A loop containing prolines offers few backbone hydrogen-bond donors, and a helix that mixes apolar and charged side chains asks a binder to cover grease without stranding a charge. This site on a HEPN domain-containing protein from Flavobacteriales posed both problems to an antibody Fv. All structures and binding outcomes here were computed, and none was measured.

Target sequence: MRTVAHVPHPLMRITINHWNDKYQLRYELDRYEQTYKFDADVVSLEDVKSSAERMADDVLKCFVSMRSLLLQDTP

Starting Fv: VH: QVQLVQSGAEVKKPGASVKVSCKAFGYNSADYNIHWVRQAPGQGLEWVGWIGPDPRLKNYAQKFQGRVTMTRDTSISTAYMELSRLRSDDTAVYYCARLDQKLEALDIWGQGTMVTVSS VL: DIQMTQSPSSVSASVGDRVTIACRASESFGDILNWYQQRPGKAPQLLIYAASNLHSGVPSRFSGSGSGTDFTLTINSLQPEDFATYYCQQISIKGLTFGGGTKLEIK

Numbering is sequential along each chain. H: and L: mark the binder's heavy and light chains, and residues without a prefix belong to the target.

In the starting model, H:Asn33, H:His35, H:Trp50 and L:Leu96 gathered around Pro10 in the target loop, while CDR-H3 and L:Ile91 met Leu11. The light chain also lay against the helix from Ala56 to Lys61. Each mutant was built on the best design so far, the incumbent, and compared with it.

The interface after L:I93V and L:G95K, both in CDR-L3, was predicted to be about as stable as before. The shorter valine kept Ala56, traded His9 for Glu53 and made a backbone hydrogen bond to Asp57. L:Lys95 only grazed Pro10, as the glycine had, while neighbouring L:Lys94 gained a salt bridge to Glu53. The new polar contacts brought no net advantage, and the starting design remained the incumbent.

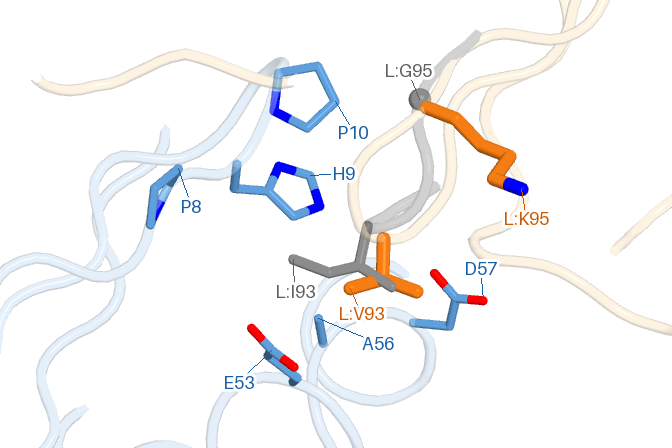
L:I93V and L:G95K, with old side chains in gray, new ones in orange and target residues, including His9, Pro10, Glu53, Ala56 and Asp57, in blue. The close-ups each come from a single predicted structure, whose polar contacts are dashed; the discussion ignores those that don't recur across predictions.

With L:S28R and L:I93P together, the modelled interaction was strongly disfavoured. L:Ser28 had hydrogen-bonded to Lys61 and L:Ile93 had rested against His9 and Ala56, but the mutant could not be placed reliably on the target. Proline may have distorted CDR-L3, or arginine may have been repelled by Lys61; the pairing left the cause open.

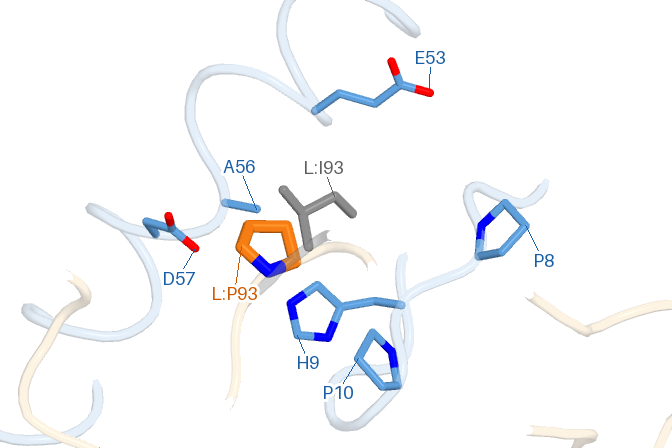
L:I93P, overlaid on the earlier design's pose, with target His9, Glu53, Ala56 and Asp57.

For L:G95S, predicted binding deteriorated relative to the incumbent. The glycine had scarcely reached Pro10, and the serine mutant gave no dependable pose. A change in loop conformation was possible, but lysine had been tolerated here alongside L:I93V, so neither crowding nor a strict need for glycine explained the result.

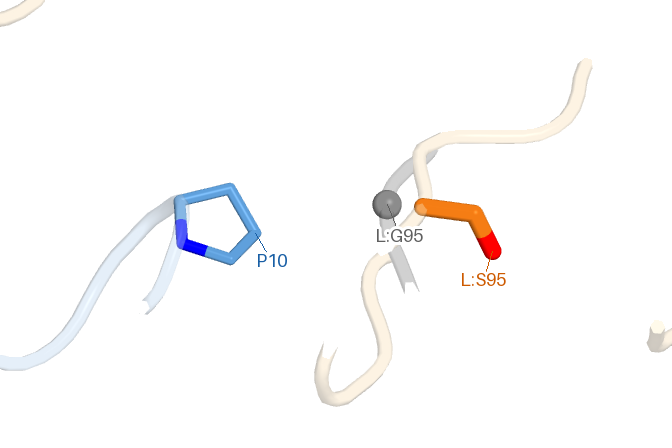
L:G95S with target Pro10.

As far as computed binding went, H:L99Y with L:D31W was highly detrimental. H:Leu99 had lain against Leu11 and L:Asp31 against Lys61, and no trustworthy arrangement emerged once both were aromatic. The rings may have been too bulky for the space, though either mutation could have been responsible.

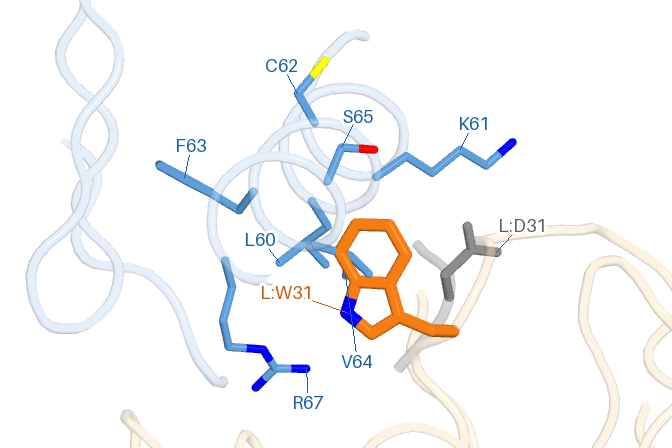
L:D31W, overlaid on the earlier design's pose, with target Leu60 through Ser65 and Arg67.

After L:F29I, the modelled interface was more stable, and this mutant became the incumbent. Both phenylalanine and isoleucine only brushed Lys61, so the differences lay with their neighbours. L:Ile32 gained contact with Val64, and L:Ser28 exchanged its earlier hydrogen bond to Lys61 for a backbone one. The smaller side chain probably let CDR-L1 settle differently against the helix.

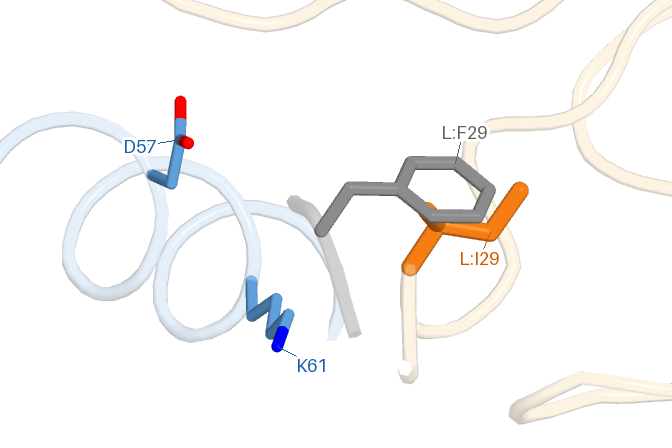
L:F29I with target Asp57 and Lys61.

In the mutant carrying H:L99M and L:I32M, interaction was predicted to be heavily disfavoured. The leucine had covered Leu11 and the isoleucine had spanned Leu60 and Val64, whereas the mutant had no reliable placement. Methionine is also apolar, but it is unbranched and more flexible, which suggested that shape mattered at one or both positions.

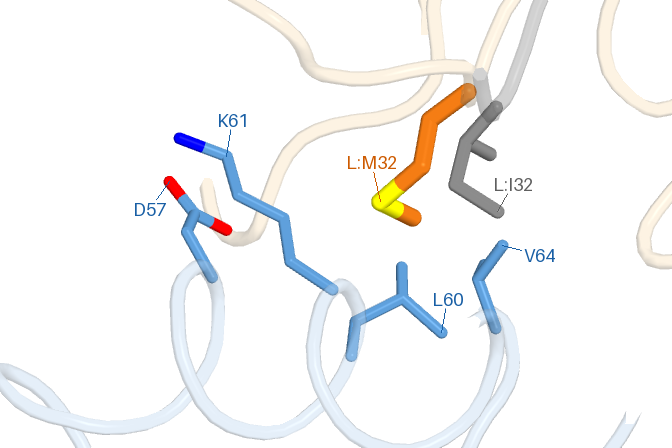
L:I32M, overlaid on the earlier design's pose, with target Asp57, Leu60, Lys61 and Val64.

With L:L96V, computed binding deteriorated sharply against the incumbent. Leucine had reached the ring of Pro10, but valine, a carbon shorter, held no consistent contact with the target. H:Gln101 also lost its packing against Leu11. The leucine's reach apparently helped to seat the target loop between the two chains.

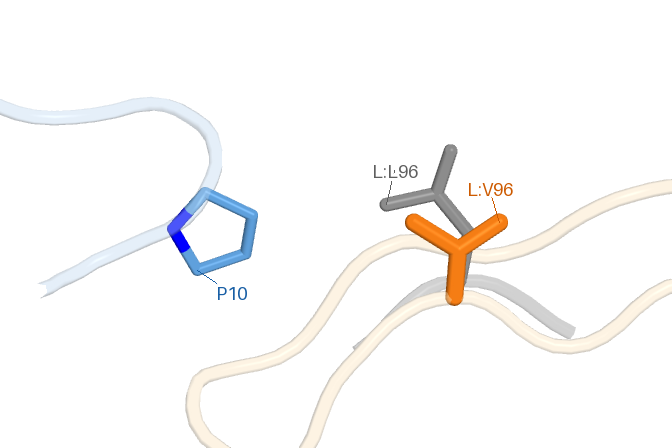
L:L96V with target Pro10.

For predicted binding, H:E104T was beneficial, and it was carried forward. The glutamate in CDR-H3 had touched Leu11 and Leu29 and formed a salt bridge with Arg67. Threonine kept both leucine contacts and gave up the bridge. Stripping water from a carboxylate beside two leucines may have cost more than the ion pair repaid, making a small neutral residue the better fit.

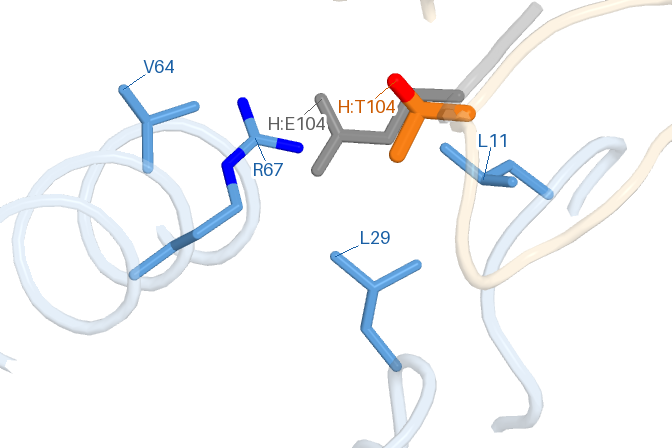
H:E104T with target Leu11, Leu29, Val64 and Arg67.

The interface after H:N33F was expected to be far less stable. The asparagine in CDR-H1 had hydrogen-bonded to the backbone of Pro10, while phenylalanine, whose ring cannot replace that bond, found no lasting contact. The pose shifted, and H:Gln101 lost a hydrogen bond to the backbone of Asp30. Both the missing donor and the added bulk may have contributed.

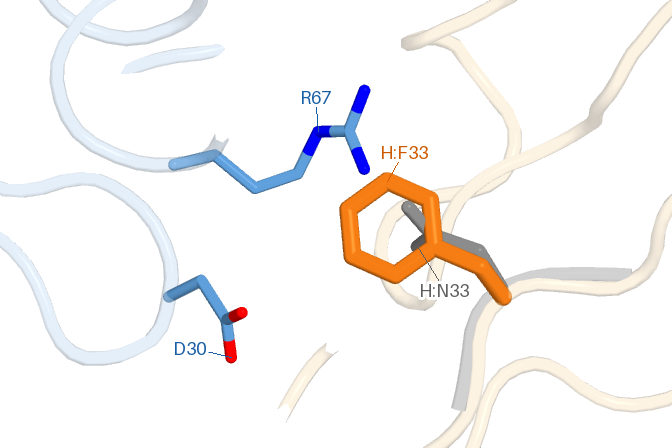
H:N33F, with the earlier binder overlaid on the new pose, and target Asp30 and Arg67.

Under H:W50F, the modelled interaction was essentially unaffected, and the incumbent kept its tryptophan. Phenylalanine lay against Pro8, His9 and Pro10, just as the larger side chain had. Aromatic faces pair well with proline rings, and a single ring seemed sufficient at this CDR-H2 position.

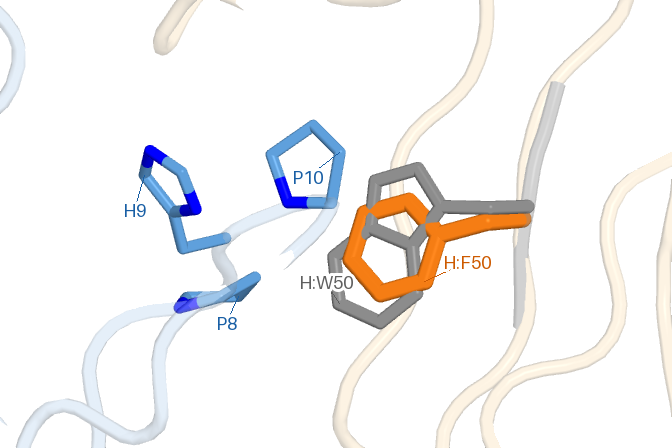
H:W50F with target Pro8, His9 and Pro10.

For H:L99I combined with L:D31L, predicted binding improved, and both mutations entered the incumbent. Isoleucine preserved the contact with Leu11. L:Asp31 had by this stage only skimmed Val64, whereas leucine packed against it. Replacing a charge with an apolar side chain beside valine was a plausible source of the gain, but neither mutation was tested alone. Together with the earlier aromatic and methionine mutants, this hinted at a preference for branched aliphatic residues.

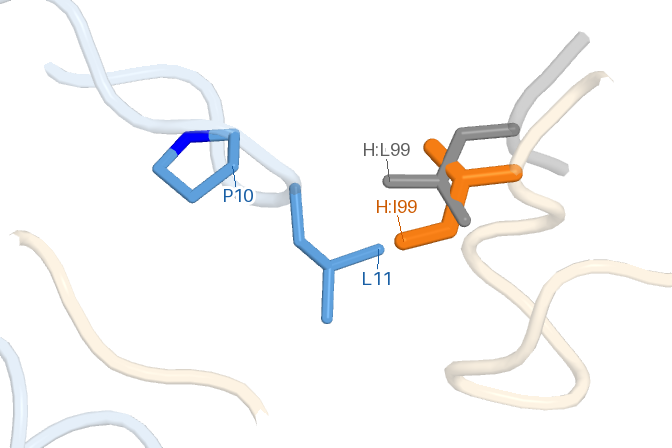
H:L99I with target Pro10 and Leu11.

In terms of computed binding, H:K102R was neutral, and it was not retained. Arginine kept the lysine's packing against Asp30 and its backbone hydrogen bond to Arg67. The lysine's close approach to the like-charged Arg31 disappeared without evident benefit, so the two long cations appeared interchangeable.

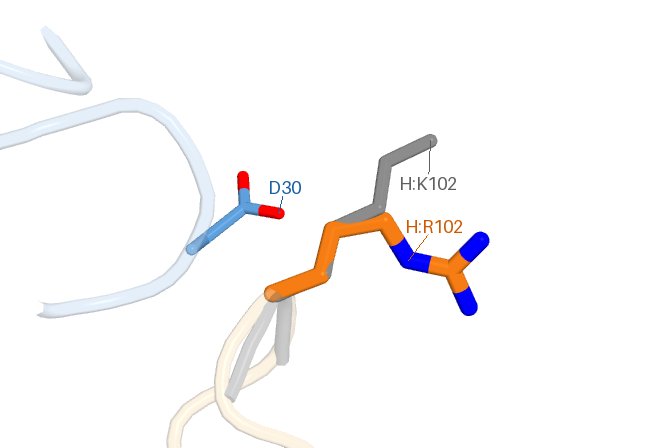
H:K102R with target Asp30.

After H:N33D, the interface was predicted to be less stable. In the incumbent, asparagine hydrogen-bonded to the backbone of both His9 and Pro10. Aspartate made only glancing contact with those residues and Leu11, and H:Gln101 lost its packing on Leu11. Aspartate is nearly the same size but cannot donate to a backbone carbonyl, which pointed to the neutral amide as the useful feature.

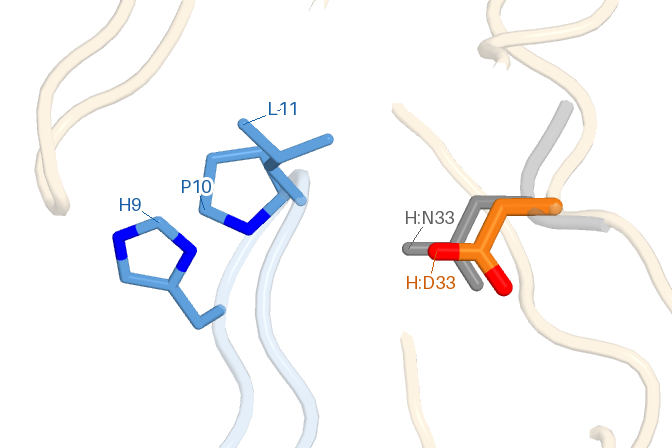
H:N33D with target His9, Pro10 and Leu11.

When H:N33D was paired with L:I93L, the computed interaction was disfavoured, and the incumbent stood. Aspartate again lost the backbone hydrogen bonds. L:Leu93 reproduced the isoleucine's current contacts with His9, Glu53 and Ala56, along with the backbone bond to Asp57. Elsewhere, packing was lost between H:Gln101 and Leu11 and between L:Ile91 and Leu60. Given its effect alone, the aspartate was the likely cause, and leucine did not rescue it.

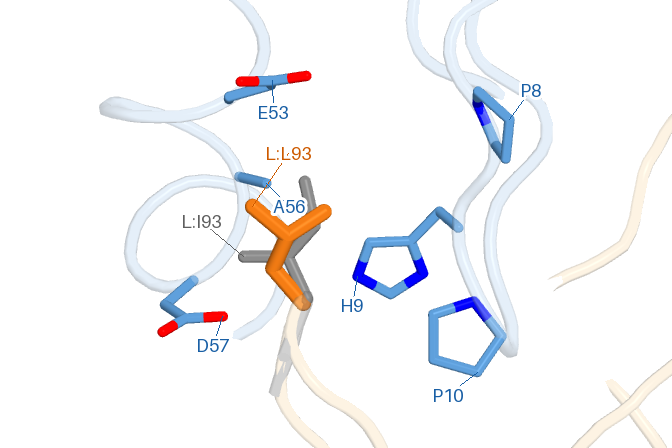
L:I93L with target His9, Glu53, Ala56 and Asp57.

With L:I91L, predicted binding stayed about level with the incumbent, which was kept. Isoleucine had bridged Leu11 in the loop and Leu60 in the helix. Leucine touched Pro10 and Leu11 instead, while L:Leu96 lost its contact with Pro10. Apolar packing seemed to have been redistributed with little net change.

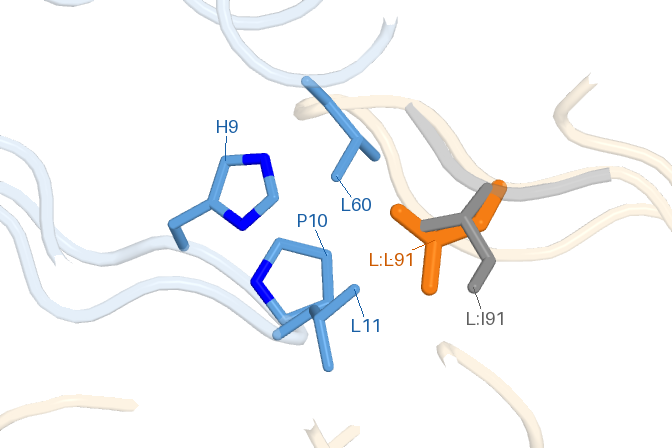
L:I91L with target His9, Pro10, Leu11 and Leu60.

The best design overall carried H:L99I, H:E104T, L:F29I and L:D31L. Its predicted binding was far better than that of the starting Fv, and its interface was modelled with confidence.

Final Fv: VH: QVQLVQSGAEVKKPGASVKVSCKAFGYNSADYNIHWVRQAPGQGLEWVGWIGPDPRLKNYAQKFQGRVTMTRDTSISTAYMELSRLRSDDTAVYYCARIDQKLTALDIWGQGTMVTVSS VL: DIQMTQSPSSVSASVGDRVTIACRASESIGLILNWYQQRPGKAPQLLIYAASNLHSGVPSRFSGSGSGTDFTLTINSLQPEDFATYYCQQISIKGLTFGGGTKLEIK

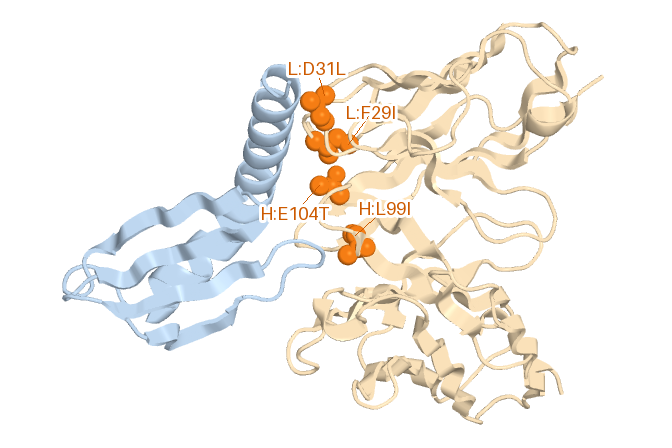
The whole final complex, with the target in pale blue, the binder in pale orange and the side chains that differ from the start as orange spheres.

The predictions favoured a binder that held the target loop from Pro8 to Leu11 by both its backbone and its side chains. H:Asn33, H:His35 and H:Gln101 supplied hydrogen bonds to the backbone, and at H:33, the only one of these varied, the amide outperformed both an acid and a ring. Around the prolines, the models suited an aromatic residue at H:50, either tryptophan or phenylalanine, and a side chain with leucine's reach at L:96. Leu11 was best served by branched aliphatic residues at H:99 and L:91 and by neutral threonine at H:104, even at the price of a salt bridge.

Along the helix, the favoured surface was also branched and apolar, with L:Leu31 and L:Ile32 covering the patch at Leu60 and Val64, L:Ile93 at Ala56, and isoleucine in preference to phenylalanine at L:29. The predictions argued against replacing the H:33 amide, shortening L:96 or putting serine at L:95. They also disfavoured three pairs whose members were never tested singly: aromatics at H:99 and L:31, methionines at H:99 and L:32, and arginine at L:28 with proline at L:93. For all the charges on this site, backbone hydrogen bonds and well-fitted apolar side chains appeared to count for more than ion pairs.